# A minibinder for an Acidobacteriota tyrosine recombinase

The surface this binder covered combined a stretch near the target's N-terminus with a helix, loop and helix much farther along the chain. The target was a tyrosine-type recombinase/integrase from an Acidobacteriota bacterium, and the binder was an 87-residue helical miniprotein.

Target sequence: MPTESSKTIDQNAKNFLTTSEMKKFLAAARKSRHGVRNFCLMLTAYRHGLRVSELVDIRLKDLDLETGRLYVRRLKGSLSTHQPIEGDELRAIRAWLRERENYPNSSSNYLYLSERGPMTRQSINYLVEQTGKRAKLNFKVNPHMLRHSTGYYLANKGCDTRLIQDYLGHKNITHTVRYTRTAAHRFEGLWR

Starting binder: DDDDDDKDLLKLMKKLKKEVKKEKSDGDSKAVDTAFDVFDSVKSGEFNDKSLQKLLDLIEAFETNKEYNPDVKFLAFQAFDFWMDAL

The two are predicted to dock like this:
């Protein structure tokens, strides 16, 4: 039995999900009313360590489904990268794209849509929180935690800190090494 | 502002470290040292991978042993979140 040393300590101050918690979270997303979209969206956010602003900004042209690559555009001053899309995520994206064809705004260039148009940051925040509740996690989930969970996974896989920094698009040091740091082959196998 | 929040968290973390060490649990004391090794490594700009791995091993142990001191768990989580935020 853990000892309660102070009631002022918030054990929910954790800002990441463990691998077992992430599995519950993604399973809950799949079972939701828009489960194909929500699973794909949450999986994309997690696999690529996306900020919510980056997730809503993904364009169809950023996907290369033939080679299994995603161009991850990061916020200004951050390192943008090409990242591999593994088979399970690729299947999720293809399933979403088929369903997306039936949305009234399917001509949009944005990957993730609601029935009212491209998804907003507010909609994603709400969706992530509701998915955490459905997963019966003992803490509130927000999109930033999905990105921290990416870091937690990669660190546990034994990736060095520089690789994780570049994958997550933390601020660049110099432009002279940018091309070698951004190539998708550098990140092959991370999610296998 | 964010600077004031960080100073409050650091103060709490140092207070909890002292409280855990007073209880003279060798395992809890070592776990707290593991967390602070990562925290201090990040503050110095080092990002020591060996220290991080020890912290990750500790956090993974929480999944299999639910009898851990909650203060130790809190400190370990904060060290990892600090590493992520500084990364």
């Amino acid at each position: 039995m853990p000892t309660e040393s102070s009631k002022t300590i918030d054990q929910n101050a954790k800002n990441f999900l463990t691998t077992s918690e992430m599995k519950k979270f993604l399973a809950a997303a799949r079972k939701s009313r828009h489960g194909v979209r929500n699973f794909c969206l949450m999986l994309t956010a997690y696999r690529h360590g996306l900020r919510v602003s980056e997730l809503v900004d993904i364009r169809l042209k950023d996907l290369d489904l033939e080679t299994g690559r995603l161009y991850v555009r990061r916020l200004k001053g951050s390192l943008s990268t090409h990242q591999p899309i593994e088979g399970d995520e690729l299947r999720a994206i293809r399933a979403w794209l088929r369903e997306r064809e039936n949305y009234p705004n399917s001509s949009s260039n944005y990957l993730y849509l609601s029935e009212r148009g491209p998804m907003t940051r507010q909609s994603i925040n709400y969706l992530v929180e509701q998915t955490g509740k459905r997963a019966k996690l003992n803490f509130k989930v927000n999109p930033h935690m999905l990105r921290h969970s990416t870091g937690y996974y990669l660190a546990n896989k034994g990736c060095d800190t520089r690789l994780i920094q570049d994958y997550l698009g933390h601020k660049n040091i110099t432009h002279t090494v940018r091309y070698t740091r951004t190539a998708a082959h550098r990140f092959e196998g991370l999610w296998r | 502002d964010d600077d004031d929040d960080d100073k409050d968290l650091l103060k709490l973390m140092k207070k909890l470290k002292k409280e855990v060490k007073k209880e003279k649990s060798d395992g809890d004391s070592k776990a707290v040292d593991t967390a602070f090794d990562v925290f201090d490594s990040v503050k110095s700009g080092e990002f020591n991978d060996k220290s991080l791995q020890k912290l990750l091993d500790l956090i993974e142990a929480f999944e299999t042993n639910k009898e851990y001191n909650p203060d130790v768990k809190f400190l370990a989580f904060q060290a990892f979140d600090f590493w992520m935020d500084a990364l």

All structures and changes in binding described here were predicted, not measured. Each mutant was made from the baseline, the best design up to that point, and compared with it. Replacements were always in the binder.

1. The mutant carried p.Leu56Ile and p.Gln78Lys. Leu56, in helix 3, lay against the target's Tyr152, Ala155 and Asn156, while Gln78, in helix 4, hydrogen-bonded to the target's Ala13 backbone. The predicted consequence was greatly strengthened binding, and this became the baseline. Ile56 kept the same partners, Lys78 only grazed Ala13, and binder Asp49 and Leu52 gained contacts. Branched isoleucine may have seated helix 3 better, but neither replacement was tested alone.

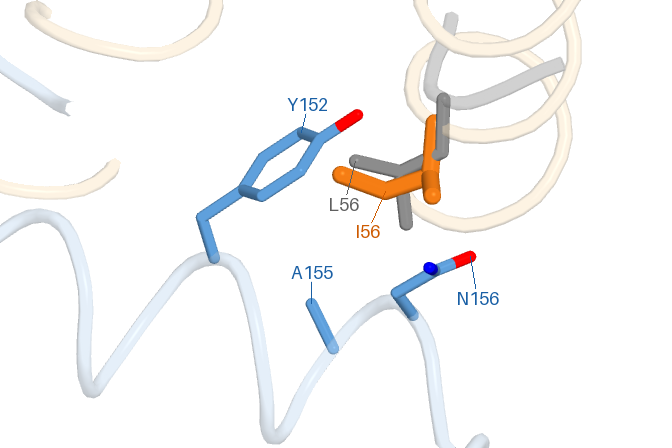
Close-up of p.Leu56Ile with target Tyr152, Ala155 and Asn156, showing the old side chain in gray, the new in orange and target residues in blue. Only one of the repeated predictions is pictured each time, with dashes for its possible hydrogen bonds; a bond that most other predictions lack is treated as absent in the text.

2. Next came p.Ile59Arg, p.Pro70Ala and p.Phe77Leu. Ile59, in helix 3, touched target Phe16 and Tyr152; Phe77, in helix 4, touched target Lys14 and Phe16; Pro70 had no consistent partner. This mutant was expected to bind far less avidly than the baseline. No reliable bound arrangement emerged. Putting a charge against the target's aromatic rings, or shrinking the side chain beside them, could have been responsible.

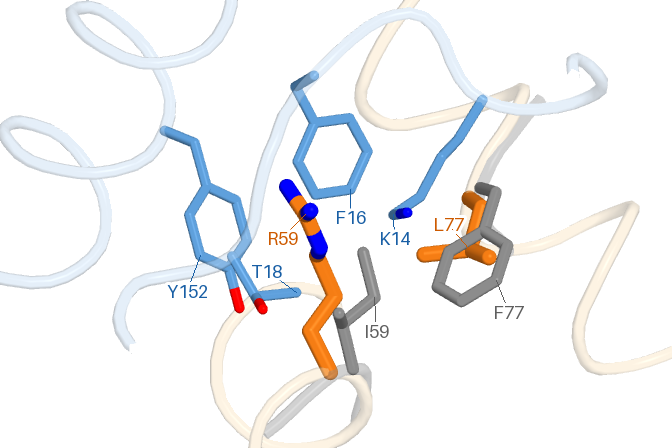
p.Ile59Arg and p.Phe77Leu, overlaid on the baseline pose, with target Lys14, Phe16, Thr18 and Tyr152.

3. The replacements were p.Leu16Lys and p.Phe80Asn. Binder Leu16, in helix 1, made no lasting target contact, whereas Phe80, in helix 4, rested on target Phe16 and Tyr152. The predicted verdict was strongly unfavorable. The binder's placement became uncertain. Small, polar asparagine probably could not cover those rings, though lysine might also have disturbed the binder's fold.

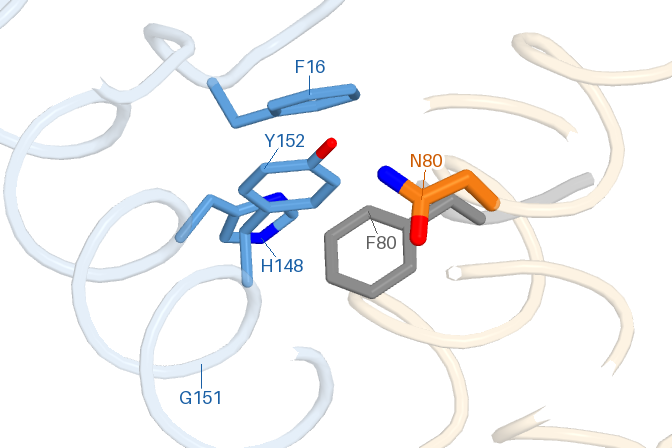
p.Phe80Asn, overlaid on the baseline pose, with target Phe16, His148, Gly151 and Tyr152.

4. This mutant combined p.Lys15Asp, p.Glu60Leu and p.Phe80Tyr. Binder Lys15 had no regular partner. Glu60, in helix 3, hydrogen-bonded to target Tyr152 and touched Asn156, and Phe80 met target Phe16 and Tyr152. Modelled recognition was much poorer than the baseline's, with no dependable pose. Leucine could not keep Glu60's hydrogen bond, and tyrosine's hydroxyl may have fitted badly in a nonpolar spot.

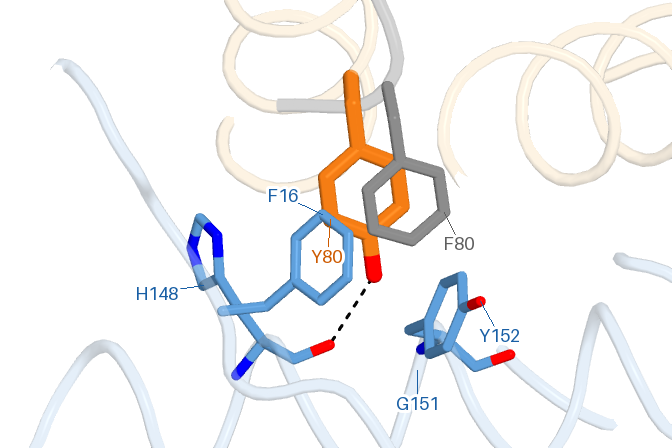
p.Phe80Tyr with target Phe16, His148, Gly151 and Tyr152.

5. Here p.Ile56Ala, p.Glu60Trp and p.Phe77Gln changed residues that met the target's Tyr152, Ala155 and Asn156 (positions 56 and 60 between them) and its Lys14 and Phe16 (position 77). The computed consequence was sharply weakened binding. The complex could not be modelled with confidence. Alanine plausibly left a gap, tryptophan added bulk at a polar contact, and glutamine removed a ring; any might have sufficed.

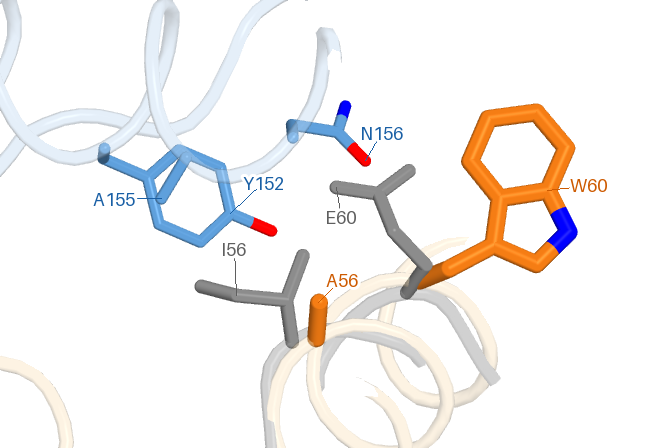
p.Glu60Trp and p.Ile56Ala, overlaid on the baseline pose, with target Tyr152, Ala155 and Asn156.

6. The mutant carried p.Asp49Ala, p.Pro70Leu and p.Met84His. Asp49, in helix 3, touched target Asp160 and hydrogen-bonded to Thr161. Met84, in helix 4, leaned on target His148 and Gly151, and Pro70 had no steady partner. Binding was predicted to be far less avid, and no trustworthy pose appeared. Alanine lacked a hydrogen-bonding side chain, and rigid, polar histidine may have fitted worse than flexible methionine.

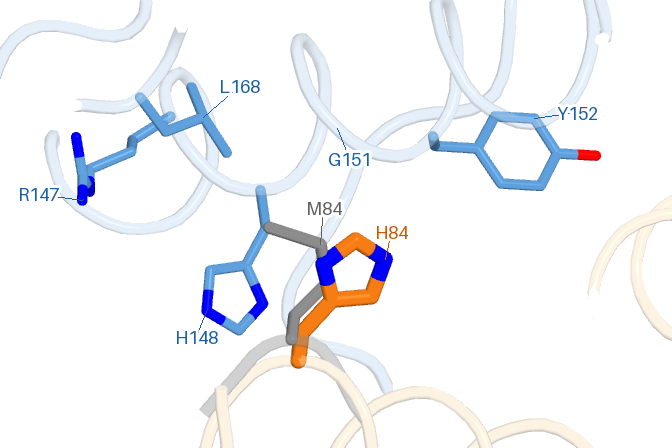
p.Met84His, overlaid on the baseline pose, with target Arg147, His148, Gly151, Tyr152 and Leu168.

7. With p.Ile56Leu and p.Lys78Ala, the residue against target Tyr152, Ala155 and Asn156 reverted, and the lysine brushing target Ala13 was shortened. The computed verdict was heavily unfavorable, without a settled pose. This hinted that the first mutant's gain depended on Ile56, Lys78 or both, though the contacts did not explain so large a drop.

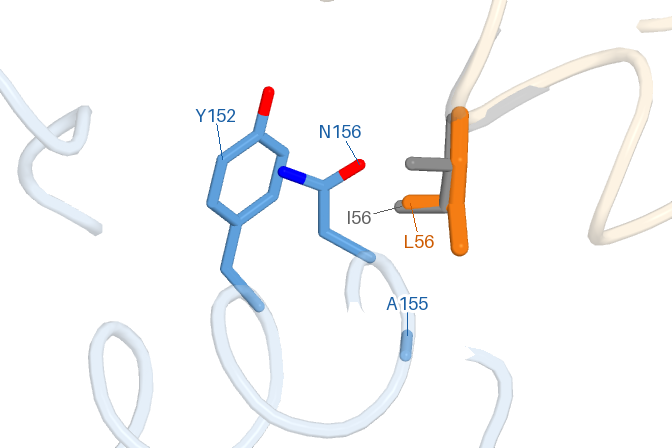
p.Ile56Leu, overlaid on the baseline pose, with target Tyr152, Ala155 and Asn156.

8. Next were p.Leu16Met, p.Ile59Leu and p.Trp83Asn. Binder Leu16 lacked a stable contact, Ile59 met target Phe16 and Tyr152, and Trp83, in helix 4, lay on target Thr161. Predicted recognition fell far below the baseline's, and the docking was unresolved. Losing tryptophan's broad surface was the most drastic chemical change, but the milder replacements could not be cleared.

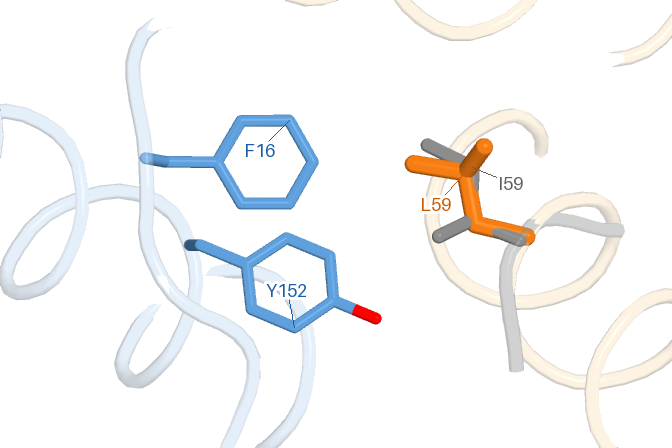
p.Ile59Leu, overlaid on the baseline pose, with target Phe16 and Tyr152.

9. This mutant paired p.Leu16Phe, at a position with no steady contact, with p.Asp81His. Asp81, in helix 4, touched target Lys14 and Asn15 and hydrogen-bonded to the latter's backbone. The predicted consequence was weakened binding. His81 bonded to Asn15 and reached target His148, while the binder's new phenylalanine found no partner. Binder Leu52 and Leu87 lost contacts, suggesting a shift in seating.

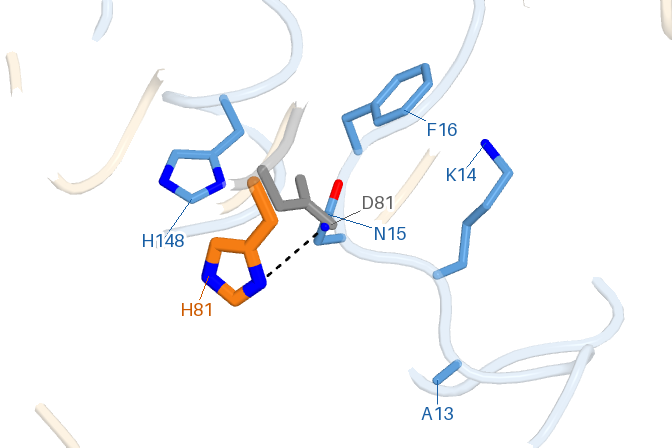
p.Asp81His with target Ala13, Lys14, Asn15, Phe16 and His148.

10. The replacements p.Ile56Met and p.Phe74Thr altered the residue against target Tyr152, Ala155 and Asn156 and a helix 4 ring against target Ile9 and Ala13. The mutant was expected to bind about as well as the baseline, which stayed. Met56 kept the same partners and Thr74 kept only Ile9, while binder Ile59 and Glu60 lost contacts. Position 74 apparently did not need a ring, unless methionine compensated.

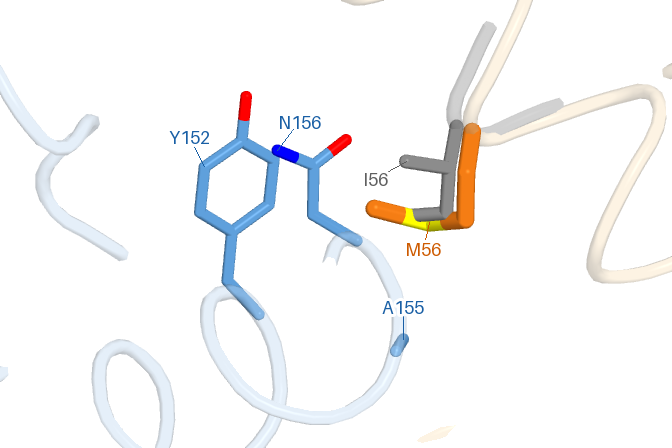
p.Ile56Met with target Tyr152, Ala155 and Asn156.

11. The mutant combined p.Asp49Thr, p.Gln53His and p.Phe77Tyr. Asp49 met target Asp160 and Thr161, Gln53 in helix 3 skimmed target Ala155 and Gly158, and Phe77 lay on target Lys14 and Phe16. The predicted verdict was favorable, making this the new baseline. Thr49 kept the hydrogen bonding to Thr161, His53 settled on Gly158 and bonded to the target's Cys159 backbone, and Tyr77 added target Ala13. Removing a negative charge beside Asp160 may have helped, as may the closer grip on that loop, but the credit could not be divided.

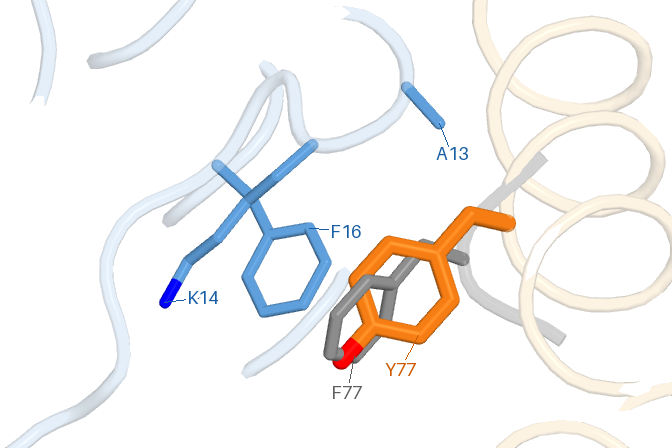
p.Phe77Tyr with target Ala13, Lys14 and Phe16.

12. Then came p.Ile59Met, against target Phe16 and Tyr152, and p.Asp71Asn, at a helix 4 position without a regular partner. Modelled recognition roughly equalled the baseline's, and the mutant was not kept. Met59 still covered both rings and Asn71 grazed target Ile9. Contacts gained by binder His53, Tyr77 and Phe80 perhaps offset those lost by Glu60.

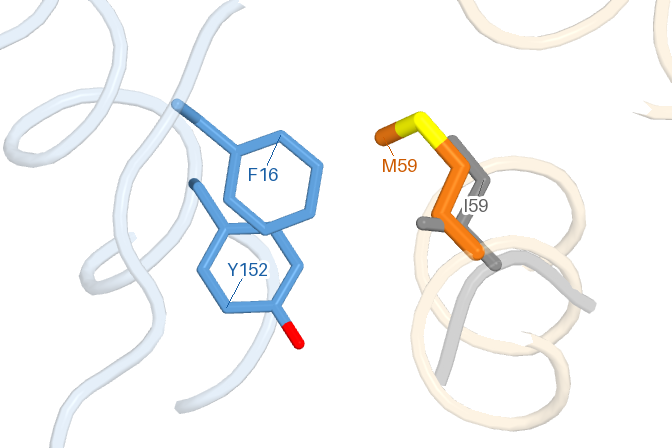
p.Ile59Met with target Phe16 and Tyr152.

13. Here p.Ile59Met was joined by p.Glu60Asn and p.Pro70Asn. Ile59 touched target Phe16 and Tyr152, Glu60 hydrogen-bonded to target Tyr152 and Asn156, and Pro70 had no lasting contact. The predicted consequence was preserved binding, and the baseline stood. Met59 held only Phe16, Asn70 brushed target Ile9, and binder Glu63 lost its salt bridge to target Lys14. Asn60 retained the hydrogen bonds, suggesting that polarity mattered there more than charge.

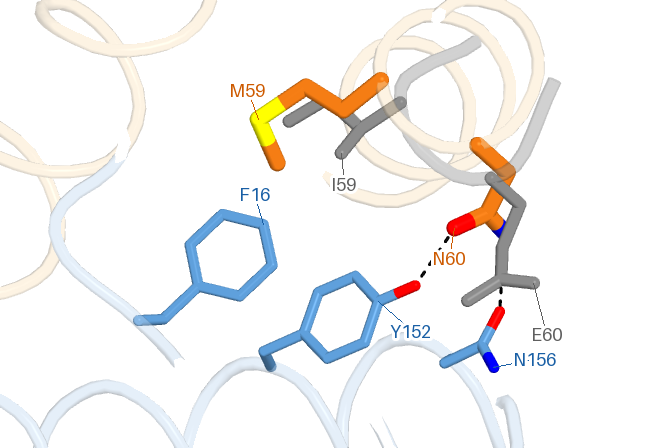
p.Glu60Asn and p.Ile59Met with target Phe16, Tyr152 and Asn156.

14. This mutant carried p.Asp71Trp, p.Trp83Asn and p.Leu87Asn. Asp71 had no steady partner, Trp83 covered target Thr161 and Ile164, and the terminal Leu87 touched target Gln165 and Leu168. It was expected to bind much less avidly than the baseline, and no credible pose formed. The asparagines probably stripped nonpolar cover from this target helix, although Trp71 might have contributed.

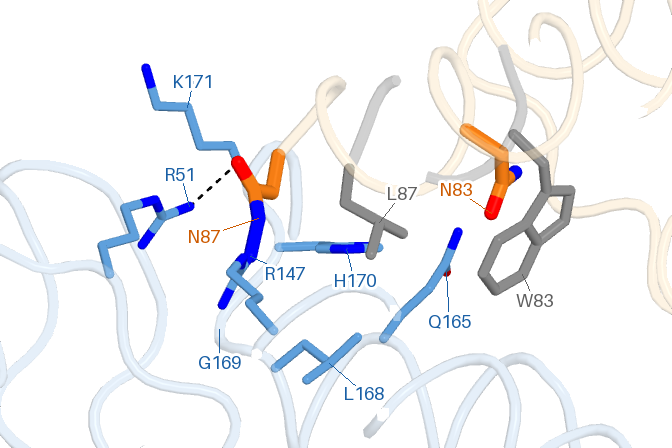
p.Leu87Asn and p.Trp83Asn with target Arg51, Arg147, Gln165, Leu168, Gly169, His170 and Lys171.

15. The replacements were p.Phe47Met, p.Ile59Ser and p.Glu63Ala. Phe47, in a loop, touched target Gln165 and bonded through its backbone to Thr161. Ile59 met target Phe16 and Tyr152, while Glu63, in helix 3, paired with target Lys14 and touched Phe16 and Thr18. The computed verdict was strongly unfavorable, with no secure placement. Mutant 13 had tolerated losing the salt bridge, so small, polar serine against the rings seemed a likelier, though unproven, cause.

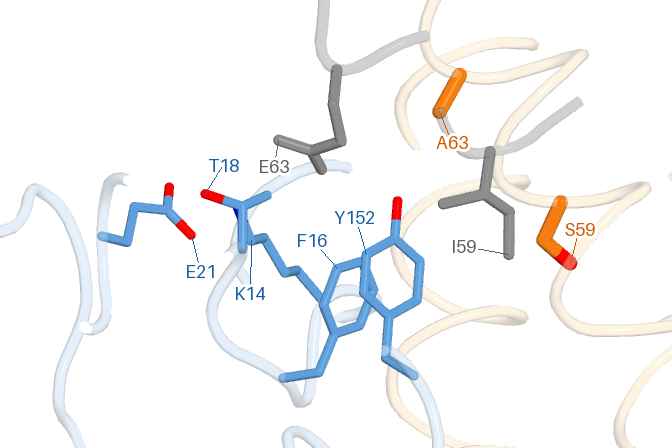
p.Glu63Ala and p.Ile59Ser, overlaid on the baseline pose, with target Lys14, Phe16, Thr18, Glu21 and Tyr152.

16. This mutant combined p.Thr49His, p.His53Lys and p.Ile59Met. Thr49 hydrogen-bonded to target Thr161, His53 engaged target Gly158 and Cys159, and Ile59 met target Phe16 and Tyr152. Predicted recognition was much poorer than the baseline's. His49 took over Gly158 and Cys159 but no longer bonded to Thr161, Lys53 turned to target Asn156, and Met59 touched only Phe16. Since Met59 had been tolerated before, the rearranged grip on the loop was the probable cause.

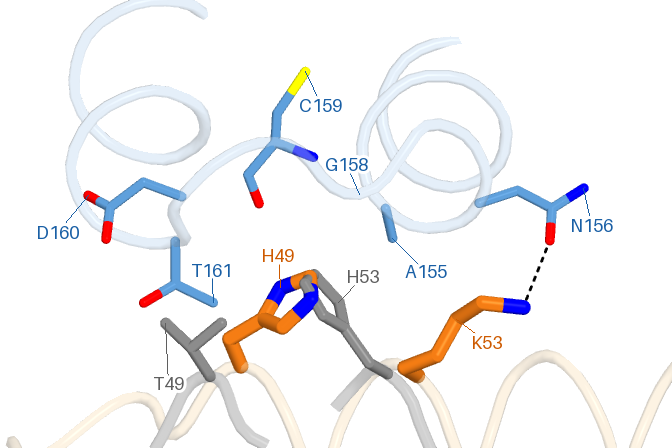
p.Thr49His and p.His53Lys with target Ala155, Asn156, Gly158, Cys159, Asp160 and Thr161.

The best design overall was mutant 11, carrying p.Asp49Thr, p.Gln53His, p.Leu56Ile, p.Phe77Tyr and p.Gln78Lys. It had a confidently modelled interface and was predicted to bind far better than the start.

Final binder: DDDDDDKDLLKLMKKLKKEVKKEKSDGDSKAVDTAFDVFDSVKSGEFNTKSLHKLIDLIEAFETNKEYNPDVKFLAYKAFDFWMDAL

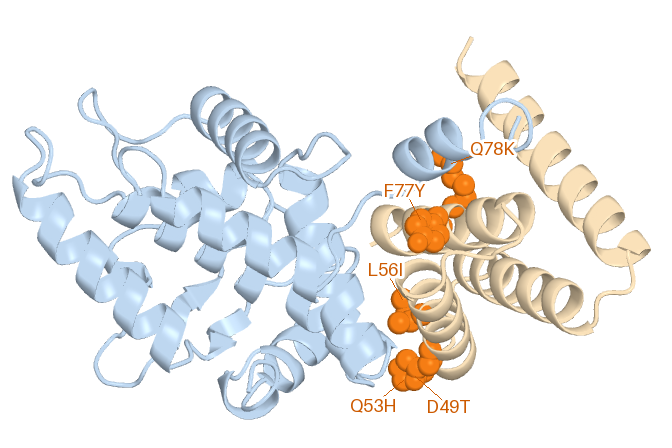
The whole final complex, with the target pale blue, the binder pale orange and side chains that differ from the start as orange spheres.

Replacements always came in groups, so the lessons for single positions remained inferences. The predictions favored nonpolar cover over the target's Phe16 and Tyr152: isoleucine or methionine at binder positions 56 and 59, phenylalanine at 80 and an aromatic ring at 77. Binder Trp83, Met84 and Leu87 extended that cover across the target's two helices, from Arg147 to Leu168.

Around this core they favored hydrogen bonding, with binder Thr49 and His53 on the target's Gly158 to Thr161 stretch, glutamate or asparagine at 60 facing target Tyr152 and Asn156, and Asp81 beside target Asn15. Positions 70, 71 and 74 accepted small polar residues. The predictions argued against charged or small polar side chains at 59, asparagine at 80 or 83, bulky nonpolar ones at 60, and giving up position 49's hydrogen bonding to target Thr161.